Mutating an antibody Fv against an isochorismatase-like protein

The target, an isochorismatase-like domain-containing protein, had this sequence: MAIPTISPYPMPQQGDLPENTARWTVDPERAVLLIHDMQRYFLQPFPADESPVTELVANVTLLRQRAAELAVPVVYTAQPGGMTPEQRGLLADFWGPGMTPSPEDRQVVDPIRPTEGDLVLTKWRYSAFHRTALLESMCEQGRDQLIVCGVYAHVGVMATALDAYTHDVQPFLVGDAVADFTLEYHRLALTYVAERCGMAVTTKAVLADLD

The starting Fv had these heavy and light variable domains: VH: DVQLQESGPSLVKPSQTLSLTCSVTGDSIERGIWSWIRKFPGNRLEYMGYVIYGGITDYNPSLKSRISITRDTSKNQYYLDLNSVTTEDTATYYCANFPFAYWGQGTLVTVSA VL: DIVLTQSPATLSVTPGNSVSLSCRASQSIRRILHWYQQKSHESPRLLIKFASQSVSGIPSRFSGSGSGTDFTLSINSVETEDFGMYFCQQDRISDVTFGGGTKLEIK

A model of the two together, with the target as the first chain:
Amino acid sequence: MAIPTISPYPMPQQGDLPENTARWTVDPERAVLLIHDMQRYFLQPFPADESPVTELVANVTLLRQRAAELAVPVVYTAQPGGMTPEQRGLLADFWGPGMTPSPEDRQVVDPIRPTEGDLVLTKWRYSAFHRTALLESMCEQGRDQLIVCGVYAHVGVMATALDAYTHDVQPFLVGDAVADFTLEYHRLALTYVAERCGMAVTTKAVLADLD
Amino acid sequence: DVQLQESGPSLVKPSQTLSLTCSVTGDSIERGIWSWIRKFPGNRLEYMGYVIYGGITDYNPSLKSRISITRDTSKNQYYLDLNSVTTEDTATYYCANFPFAYWGQGTLVTVSA
Amino acid sequence: DIVLTQSPATLSVTPGNSVSLSCRASQSIRRILHWYQQKSHESPRLLIKFASQSVSGIPSRFSGSGSGTDFTLSINSVETEDFGMYFCQQDRISDVTFGGGTKLEIK
């Protein structure tokens, strides 16, 4: 019922990504960067100093730096910890009680922690749109592209990408800036998004589009 | 206030390895992107590479066979090693963040027999 | 490799006059071009980022314009402290290059 033990696996690279059905290009005037659930609780199960977590944090660092420089909005999601049974709902059946409210669980990992001016949304379910102001904020800014990175690729990341699509927001799943329990689940998320609801892209490809 | 300072030898013999240290104060090198740049006689600037989280690097392709950039987060330092130097590697070496808003003072390294 | 060509190589100006420095890219870099000043015995100093964006602490007499391949740094009413080298730089990922520089000197 808890997050499984995660073994090291190689971070997918450009040659490992599935073919995209869509032919969208990231536009710095339309895009929002979503850094999804990069909290200590969710990253602690990865073997330290190994793939994929090393590349995940490095690639999110690059994405965040460039987004900030180009005034592309940066949004974080983070679960609050210590949810009541009503707040947690069905998550308890799959994941148990979840993280505690302590900073050791809740805090976004230091290398990419939010700065003043970054939006941090409380995460309640798999989709970052559910019970948050994400869609309203994007609509008010006239932004309809979502660059998605973070964990876990086949759970909240993929659900968010699908939900973005459902709202006519173009999701770009950054395939080397996400991570998962196994390489197989990681690939599942990439394939689903590339074939059905968005684009699977690399960090390098996103940065090239923004530039 | 972020400050960067280069240190290392000012004279290196041809075929040896040039090794420099950048000491960073005012911020942790666990965050951000940390680079090396050199300026040749005649005022030409050349980007050499950077290091980020986990020791992940990006190098100028012209240097890729000879360059190594590493870090030690416990000392808040990062390093340049340039192998097999020639007199053409004589330059002032700078450490800087990326995008190059904060620069060290620069250190002149002369490669001479 | 994206080559940045700066012109003129040397520009002589009387303090109080205005000048423009040119940087031309070998292929489009959109607006991903930055300008630096380097005085004798100093480190480079960022003046303008992304072709035209101001940098905190830089005098308003410095401004930038252009996009694509042709870029200009303008200095209105040059002061004696402005003499030195000026470099342009582009930073597409994995392809960071600098221009050859323009020396601004007293006429």

The site was a largely helical surface with nearby loops. Heavy CDR-H2 lay against target Thr54, Val57, Ala58, Leu62 and Pro111, while heavy Ile33 and Pro99 met Gln65. The light chain covered target Glu69, Leu70, Leu207 and the C-terminal Asp211, and light Asp91 formed a salt bridge with target Arg66.

Residues are numbered sequentially along each chain, not by an antibody convention. Every structure and effect described here was computed, not measured.

1. Changing heavy glycine 54 to isoleucine and light phenylalanine 50 to proline was predicted to hurt binding badly. Gly54 had just grazed target Thr54, and Phe50 had packed against target Glu69 and Leu70. The mutant had no reliable docked position. Either added bulk in CDR-H2 or loss of the aromatic ring could have been responsible.

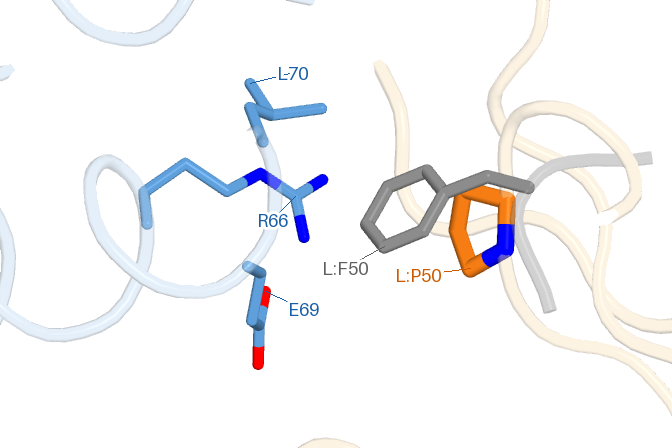
Light phenylalanine 50 to proline, laid onto the earlier pose near target Arg66, Glu69 and Leu70, with the old side chain gray, the new one orange and target residues blue. Each close-up shows one of several predicted models, with close polar atoms joined by dashes; the discussion ignores those that don't recur across predictions.

2. With heavy tyrosine 53 to phenylalanine and heavy phenylalanine 98 to tryptophan, the predicted interaction suffered severely. Tyr53 had rested on target Thr54, Val57 and Pro111, while Phe98 had only brushed Gln65. Both mutations kept an aromatic ring, yet the complex could not be placed with confidence. The starting design stayed.

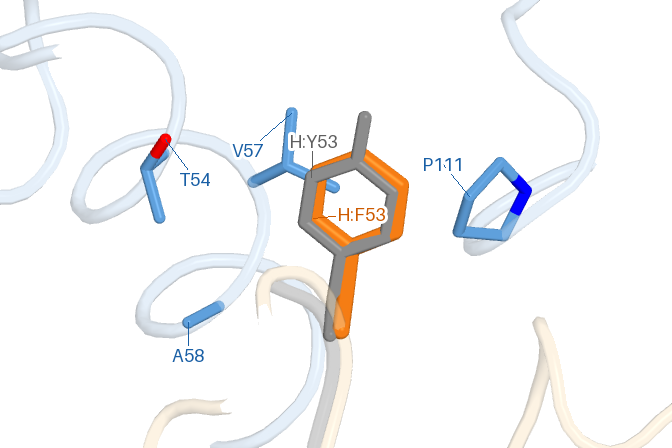
Heavy tyrosine 53 to phenylalanine, with target Thr54, Val57, Ala58 and Pro111.

3. For light arginine 31 to histidine, the short version was likely better binding. Both side chains made only glancing contact with target Leu70 from the rim of CDR-L1, and elsewhere heavy Arg31 lost its packing on target Asp110. These contacts did not explain the gain. This mutant became the best design so far.

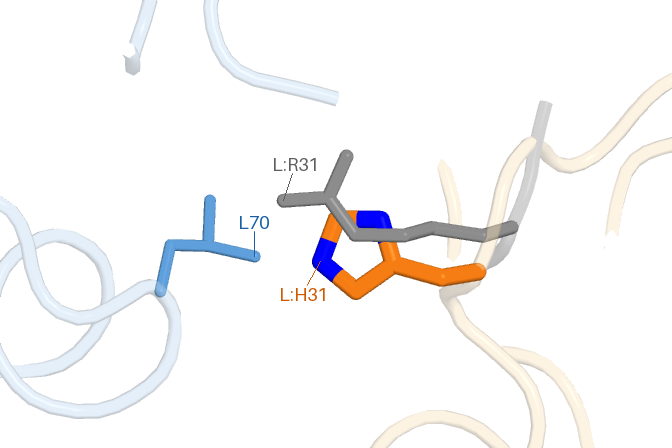
Light arginine 31 to histidine, with target Leu70.

4. The heavy glycine 54 to tyrosine mutant was predicted to bind far less strongly than the best design so far. The slight contact with target Thr54 gave way to no dependable pose at all. As this mutation came alone, it suggested that the CDR-H2 turn either lacked room for a large side chain or needed glycine's backbone freedom.

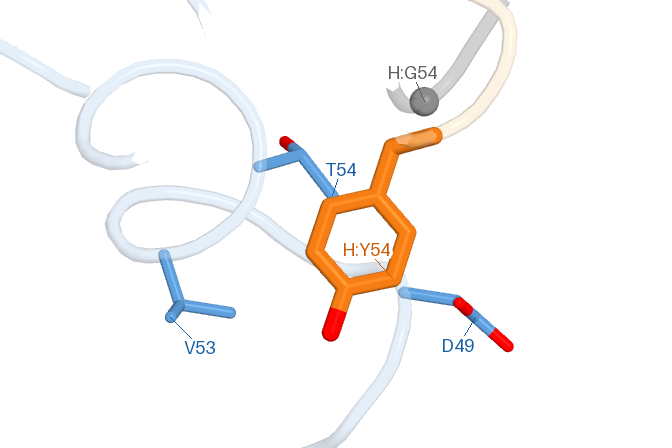
Heavy glycine 54 to tyrosine, with target Asp49, Val53 and Thr54.

5. The mutant combining heavy isoleucine 56 to tyrosine, light histidine 31 to methionine and light isoleucine 93 to phenylalanine was expected to bind less avidly than the best design so far. Tyr56 kept the isoleucine's packing on target Thr54 and Ala58, reached Glu55, and hydrogen-bonded to Thr54 and Glu55. Met31 still only skimmed target Leu70. In CDR-L3, Phe93 kept a backbone hydrogen bond to target Asp211 but lost the packing there. The extra hydrogen bonds did not rescue the combination, and it was dropped.

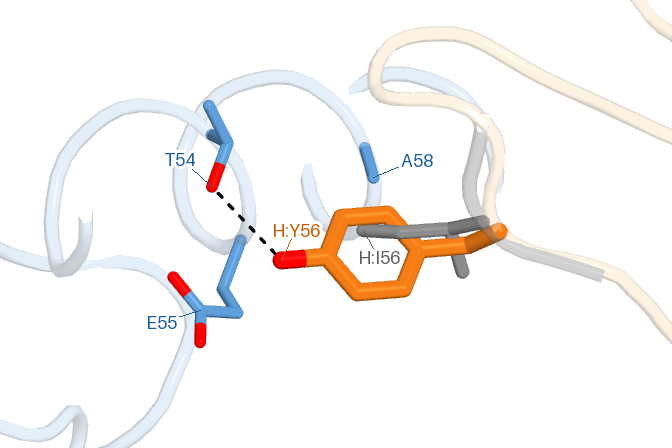
Heavy isoleucine 56 to tyrosine, with target Thr54, Glu55 and Ala58.

6. Following heavy isoleucine 56 to arginine, the modelled complex showed greatly impaired binding. Ile56 had sat on target Thr54 and Ala58, whereas the mutant found no convincing pose. Nearby target Glu55 might seem a natural partner for arginine, but a long, charged side chain was probably a poor substitute for compact nonpolar packing.

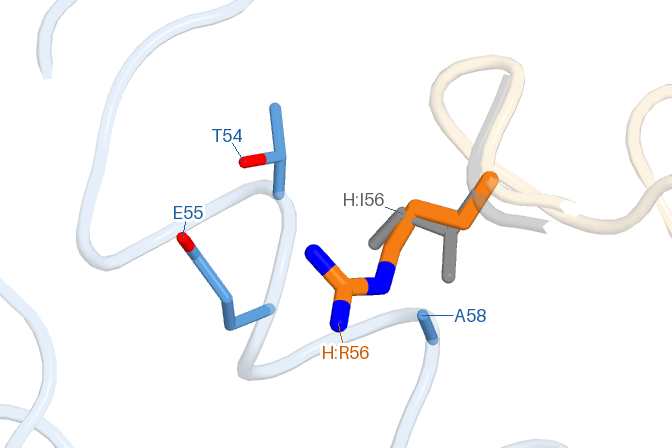
Heavy isoleucine 56 to arginine, with target Thr54, Glu55 and Ala58.

7. Changing heavy isoleucine 52 to valine was predicted to help binding. Ile52 had packed on target Ala58 and Leu62, while the shorter valine packed on Thr61. Its neighbours filled in, heavy Ile33 gaining target Leu62 and heavy Tyr53 gaining Ala58. Removing one carbon may have let the loops settle more snugly against the helix. Val52 was carried forward.

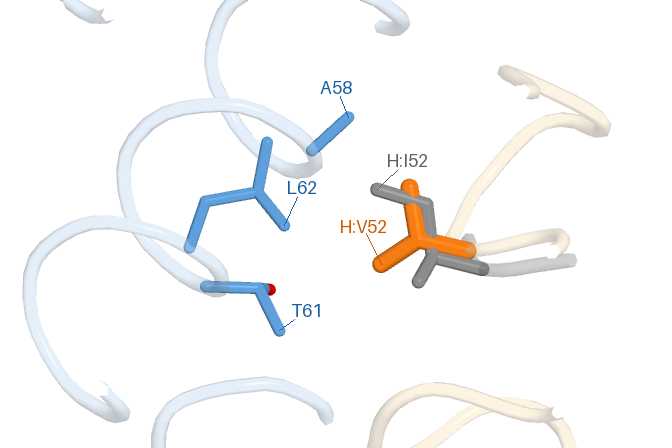
Heavy isoleucine 52 to valine, with target Ala58, Thr61 and Leu62.

8. With heavy glutamate 30 to aspartate, the computed interaction was essentially unaffected. Either acid lay at the edge of CDR-H1, scarcely reaching target Pro111, so its length probably mattered little. Light Arg30 gained a hydrogen bond to the backbone of target Asp211, to no evident benefit. Glu30 stayed.

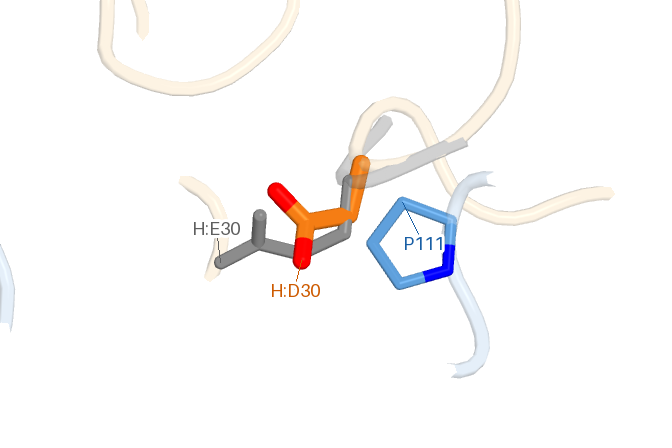
Heavy glutamate 30 to aspartate, with target Pro111.

9. Heavy phenylalanine 98 to tryptophan, heavy alanine 101 to serine and light isoleucine 93 to leucine together meant likely better binding. Where Phe98 had hardly met target Gln65, Trp98 packed on it and hydrogen-bonded to Glu69, as an indole NH can and a phenyl ring cannot. Heavy Pro99 lost its packing on that glutamate. Leu93 kept the backbone hydrogen bond to target Asp211 and added packing on Ala208 and Asp211. Position 101 made no persistent target contact either way. Trp98 and Leu93 were plausible contributors, though neither was isolated, and all three mutations were kept.

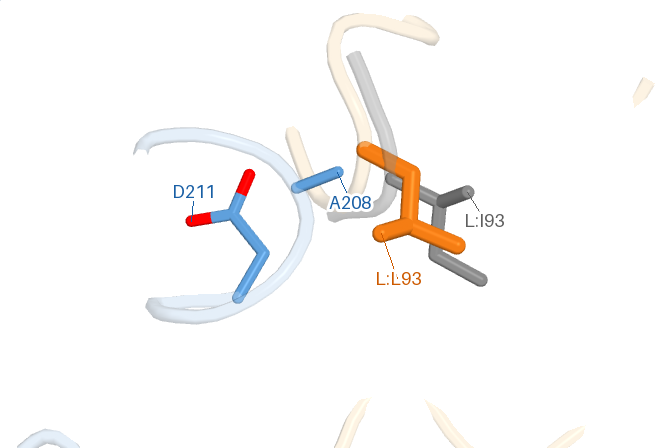
Light isoleucine 93 to leucine, with target Ala208 and Asp211.

10. The mutant carrying heavy glycine 54 to alanine, heavy serine 101 to glycine and light histidine 31 back to arginine was predicted to bind far less strongly than the best design so far. Ala54 packed on target Thr54, while positions 101 and 31 had no lasting target contact before or after. Heavy Ile56 gained packing on target Glu55, and Trp98 and Pro99 on Glu69. However, heavy Val52 lost a contact with target Ala58, and light Arg30 and Arg92 lost hydrogen bonds to the backbone of target Leu210 and Asp211. Even a methyl at 54 may have shifted the fit, but undoing mutant 3 could also have contributed.

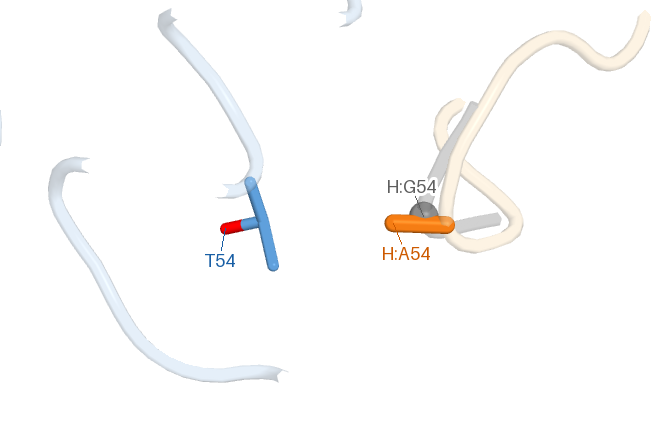
Heavy glycine 54 to alanine, with target Thr54.

11. With heavy tyrosine 53 to phenylalanine and light serine 94 to lysine, the Fv was expected to bind more avidly than the best design so far, and both mutations were kept. Phe53 covered the same nonpolar target patch as the tyrosine, namely Val57, Ala58 and Pro111, so the hydroxyl appeared dispensable. Ser94 had grazed target Asp211, and Lys94 also brushed Leu62 and Leu207. Heavy Val52 lost its packing on Ala58. Attraction between the lysine and the acidic terminus was possible, but no salt bridge appeared. The design now held both mutations from mutant 2, suggesting that their effect depended on the surrounding sequence.

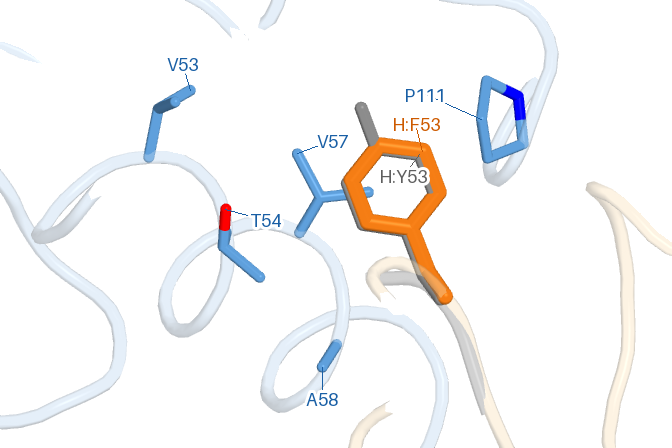
Heavy tyrosine 53 to phenylalanine, with target Val53, Thr54, Val57, Ala58 and Pro111.

12. Following heavy isoleucine 56 to histidine, light phenylalanine 50 to asparagine and light leucine 93 to phenylalanine, predicted binding was severely impaired. Ile56 had packed on target Thr54, Glu55 and Ala58, Phe50 on Glu69 and Leu70, and Leu93 on Ala208 and Asp211. With three packing residues replaced, two by polar ones, no trustworthy pose remained and no single cause could be assigned.

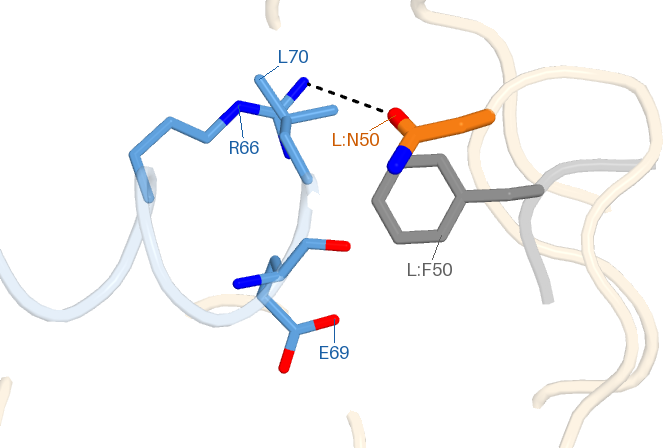
Light phenylalanine 50 to asparagine, with target Arg66, Glu69 and Leu70.

13. Changing heavy glycine 32 to glutamate, heavy phenylalanine 53 to tryptophan and light phenylalanine 50 to arginine was predicted to hurt binding greatly. Gly32 had lain just within reach of target Thr61, and the two phenylalanines had covered the Val57 and Leu70 patches. The mutant could not be docked reliably. Crowding along the helix, or charge placed against nonpolar surface, could have explained this.

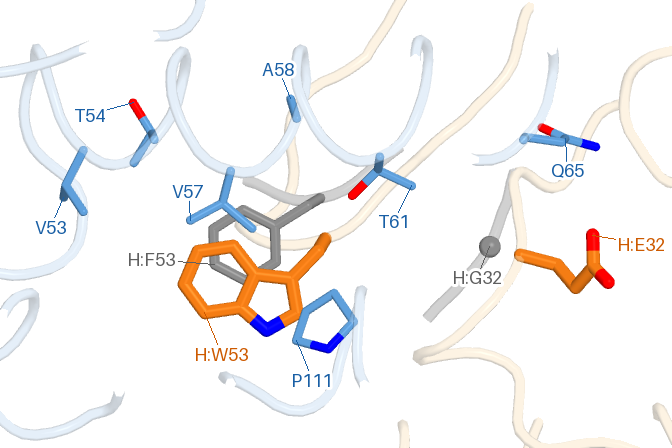
Heavy phenylalanine 53 to tryptophan and glycine 32 to glutamate, with target Val57, Ala58, Thr61, Gln65 and Pro111.

14. With heavy phenylalanine 53 to valine and light phenylalanine 50 to alanine, the modelled interaction suffered severely. Val53 still packed on target Val57, Ala58 and Pro111, but Ala50 lost the phenylalanine's hold on Glu69 and Leu70. That pointed toward the missing light-chain ring, although valine's smaller surface may also have cost something.

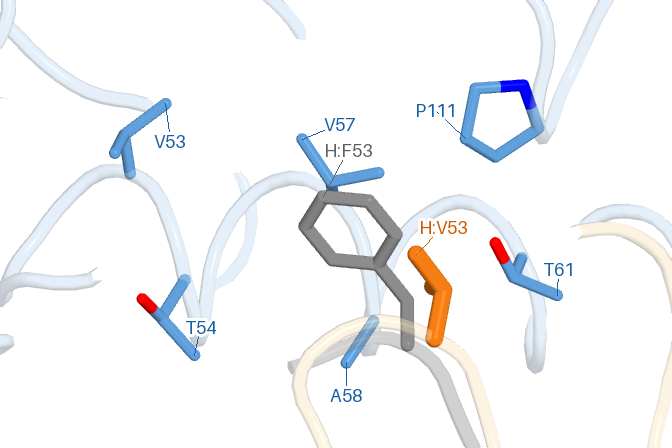
Heavy phenylalanine 53 to valine, with target Val57, Ala58, Thr61 and Pro111.

The best design overall was mutant 11, with a confidently modelled interface and far better predicted binding than the start. It carried heavy Val52, Phe53, Trp98 and Ser101, and light His31, Leu93 and Lys94.

Its sequences were: VH: DVQLQESGPSLVKPSQTLSLTCSVTGDSIERGIWSWIRKFPGNRLEYMGYVVFGGITDYNPSLKSRISITRDTSKNQYYLDLNSVTTEDTATYYCANWPFSYWGQGTLVTVSA VL: DIVLTQSPATLSVTPGNSVSLSCRASQSIRHILHWYQQKSHESPRLLIKFASQSVSGIPSRFSGSGSGTDFTLSINSVETEDFGMYFCQQDRLKDVTFGGGTKLEIK

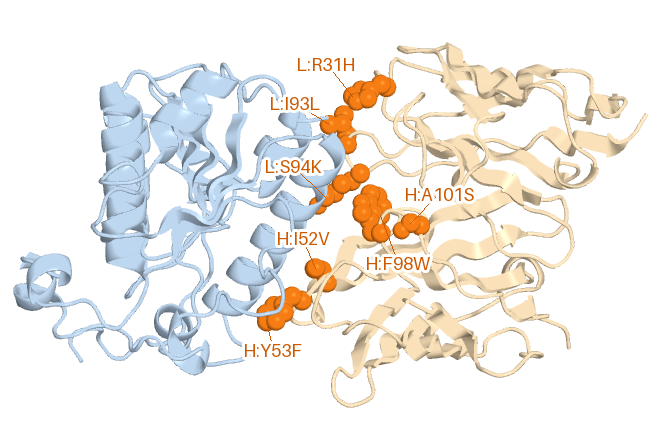
The final complex, with the target pale blue, the Fv pale orange and side chains that differ from the start as orange spheres.

Against this target, the predictions favored a compact, nonpolar CDR-H2: heavy Val52 on target Thr61, Phe53 over Val57, Ala58 and Pro111, glycine at 54, and Ile56 on Thr54 and Ala58. Heavy Trp98 suited target Gln65 and Glu69, offering both a ring and a hydrogen-bond donor.

On the light chain, they favored histidine over arginine at 31, Phe50 over target Glu69 and Leu70, and an aliphatic Leu93 near Ala208 and Asp211. Light Asp91 paired with target Arg66, and Arg30 and Arg92 held the target's C-terminal backbone, though these three were never varied.

The predictions argued against bulk at heavy 54 and arginine at heavy 56. Every mutant that replaced light Phe50 or put phenylalanine at light 93 also fared worse, although always alongside other mutations.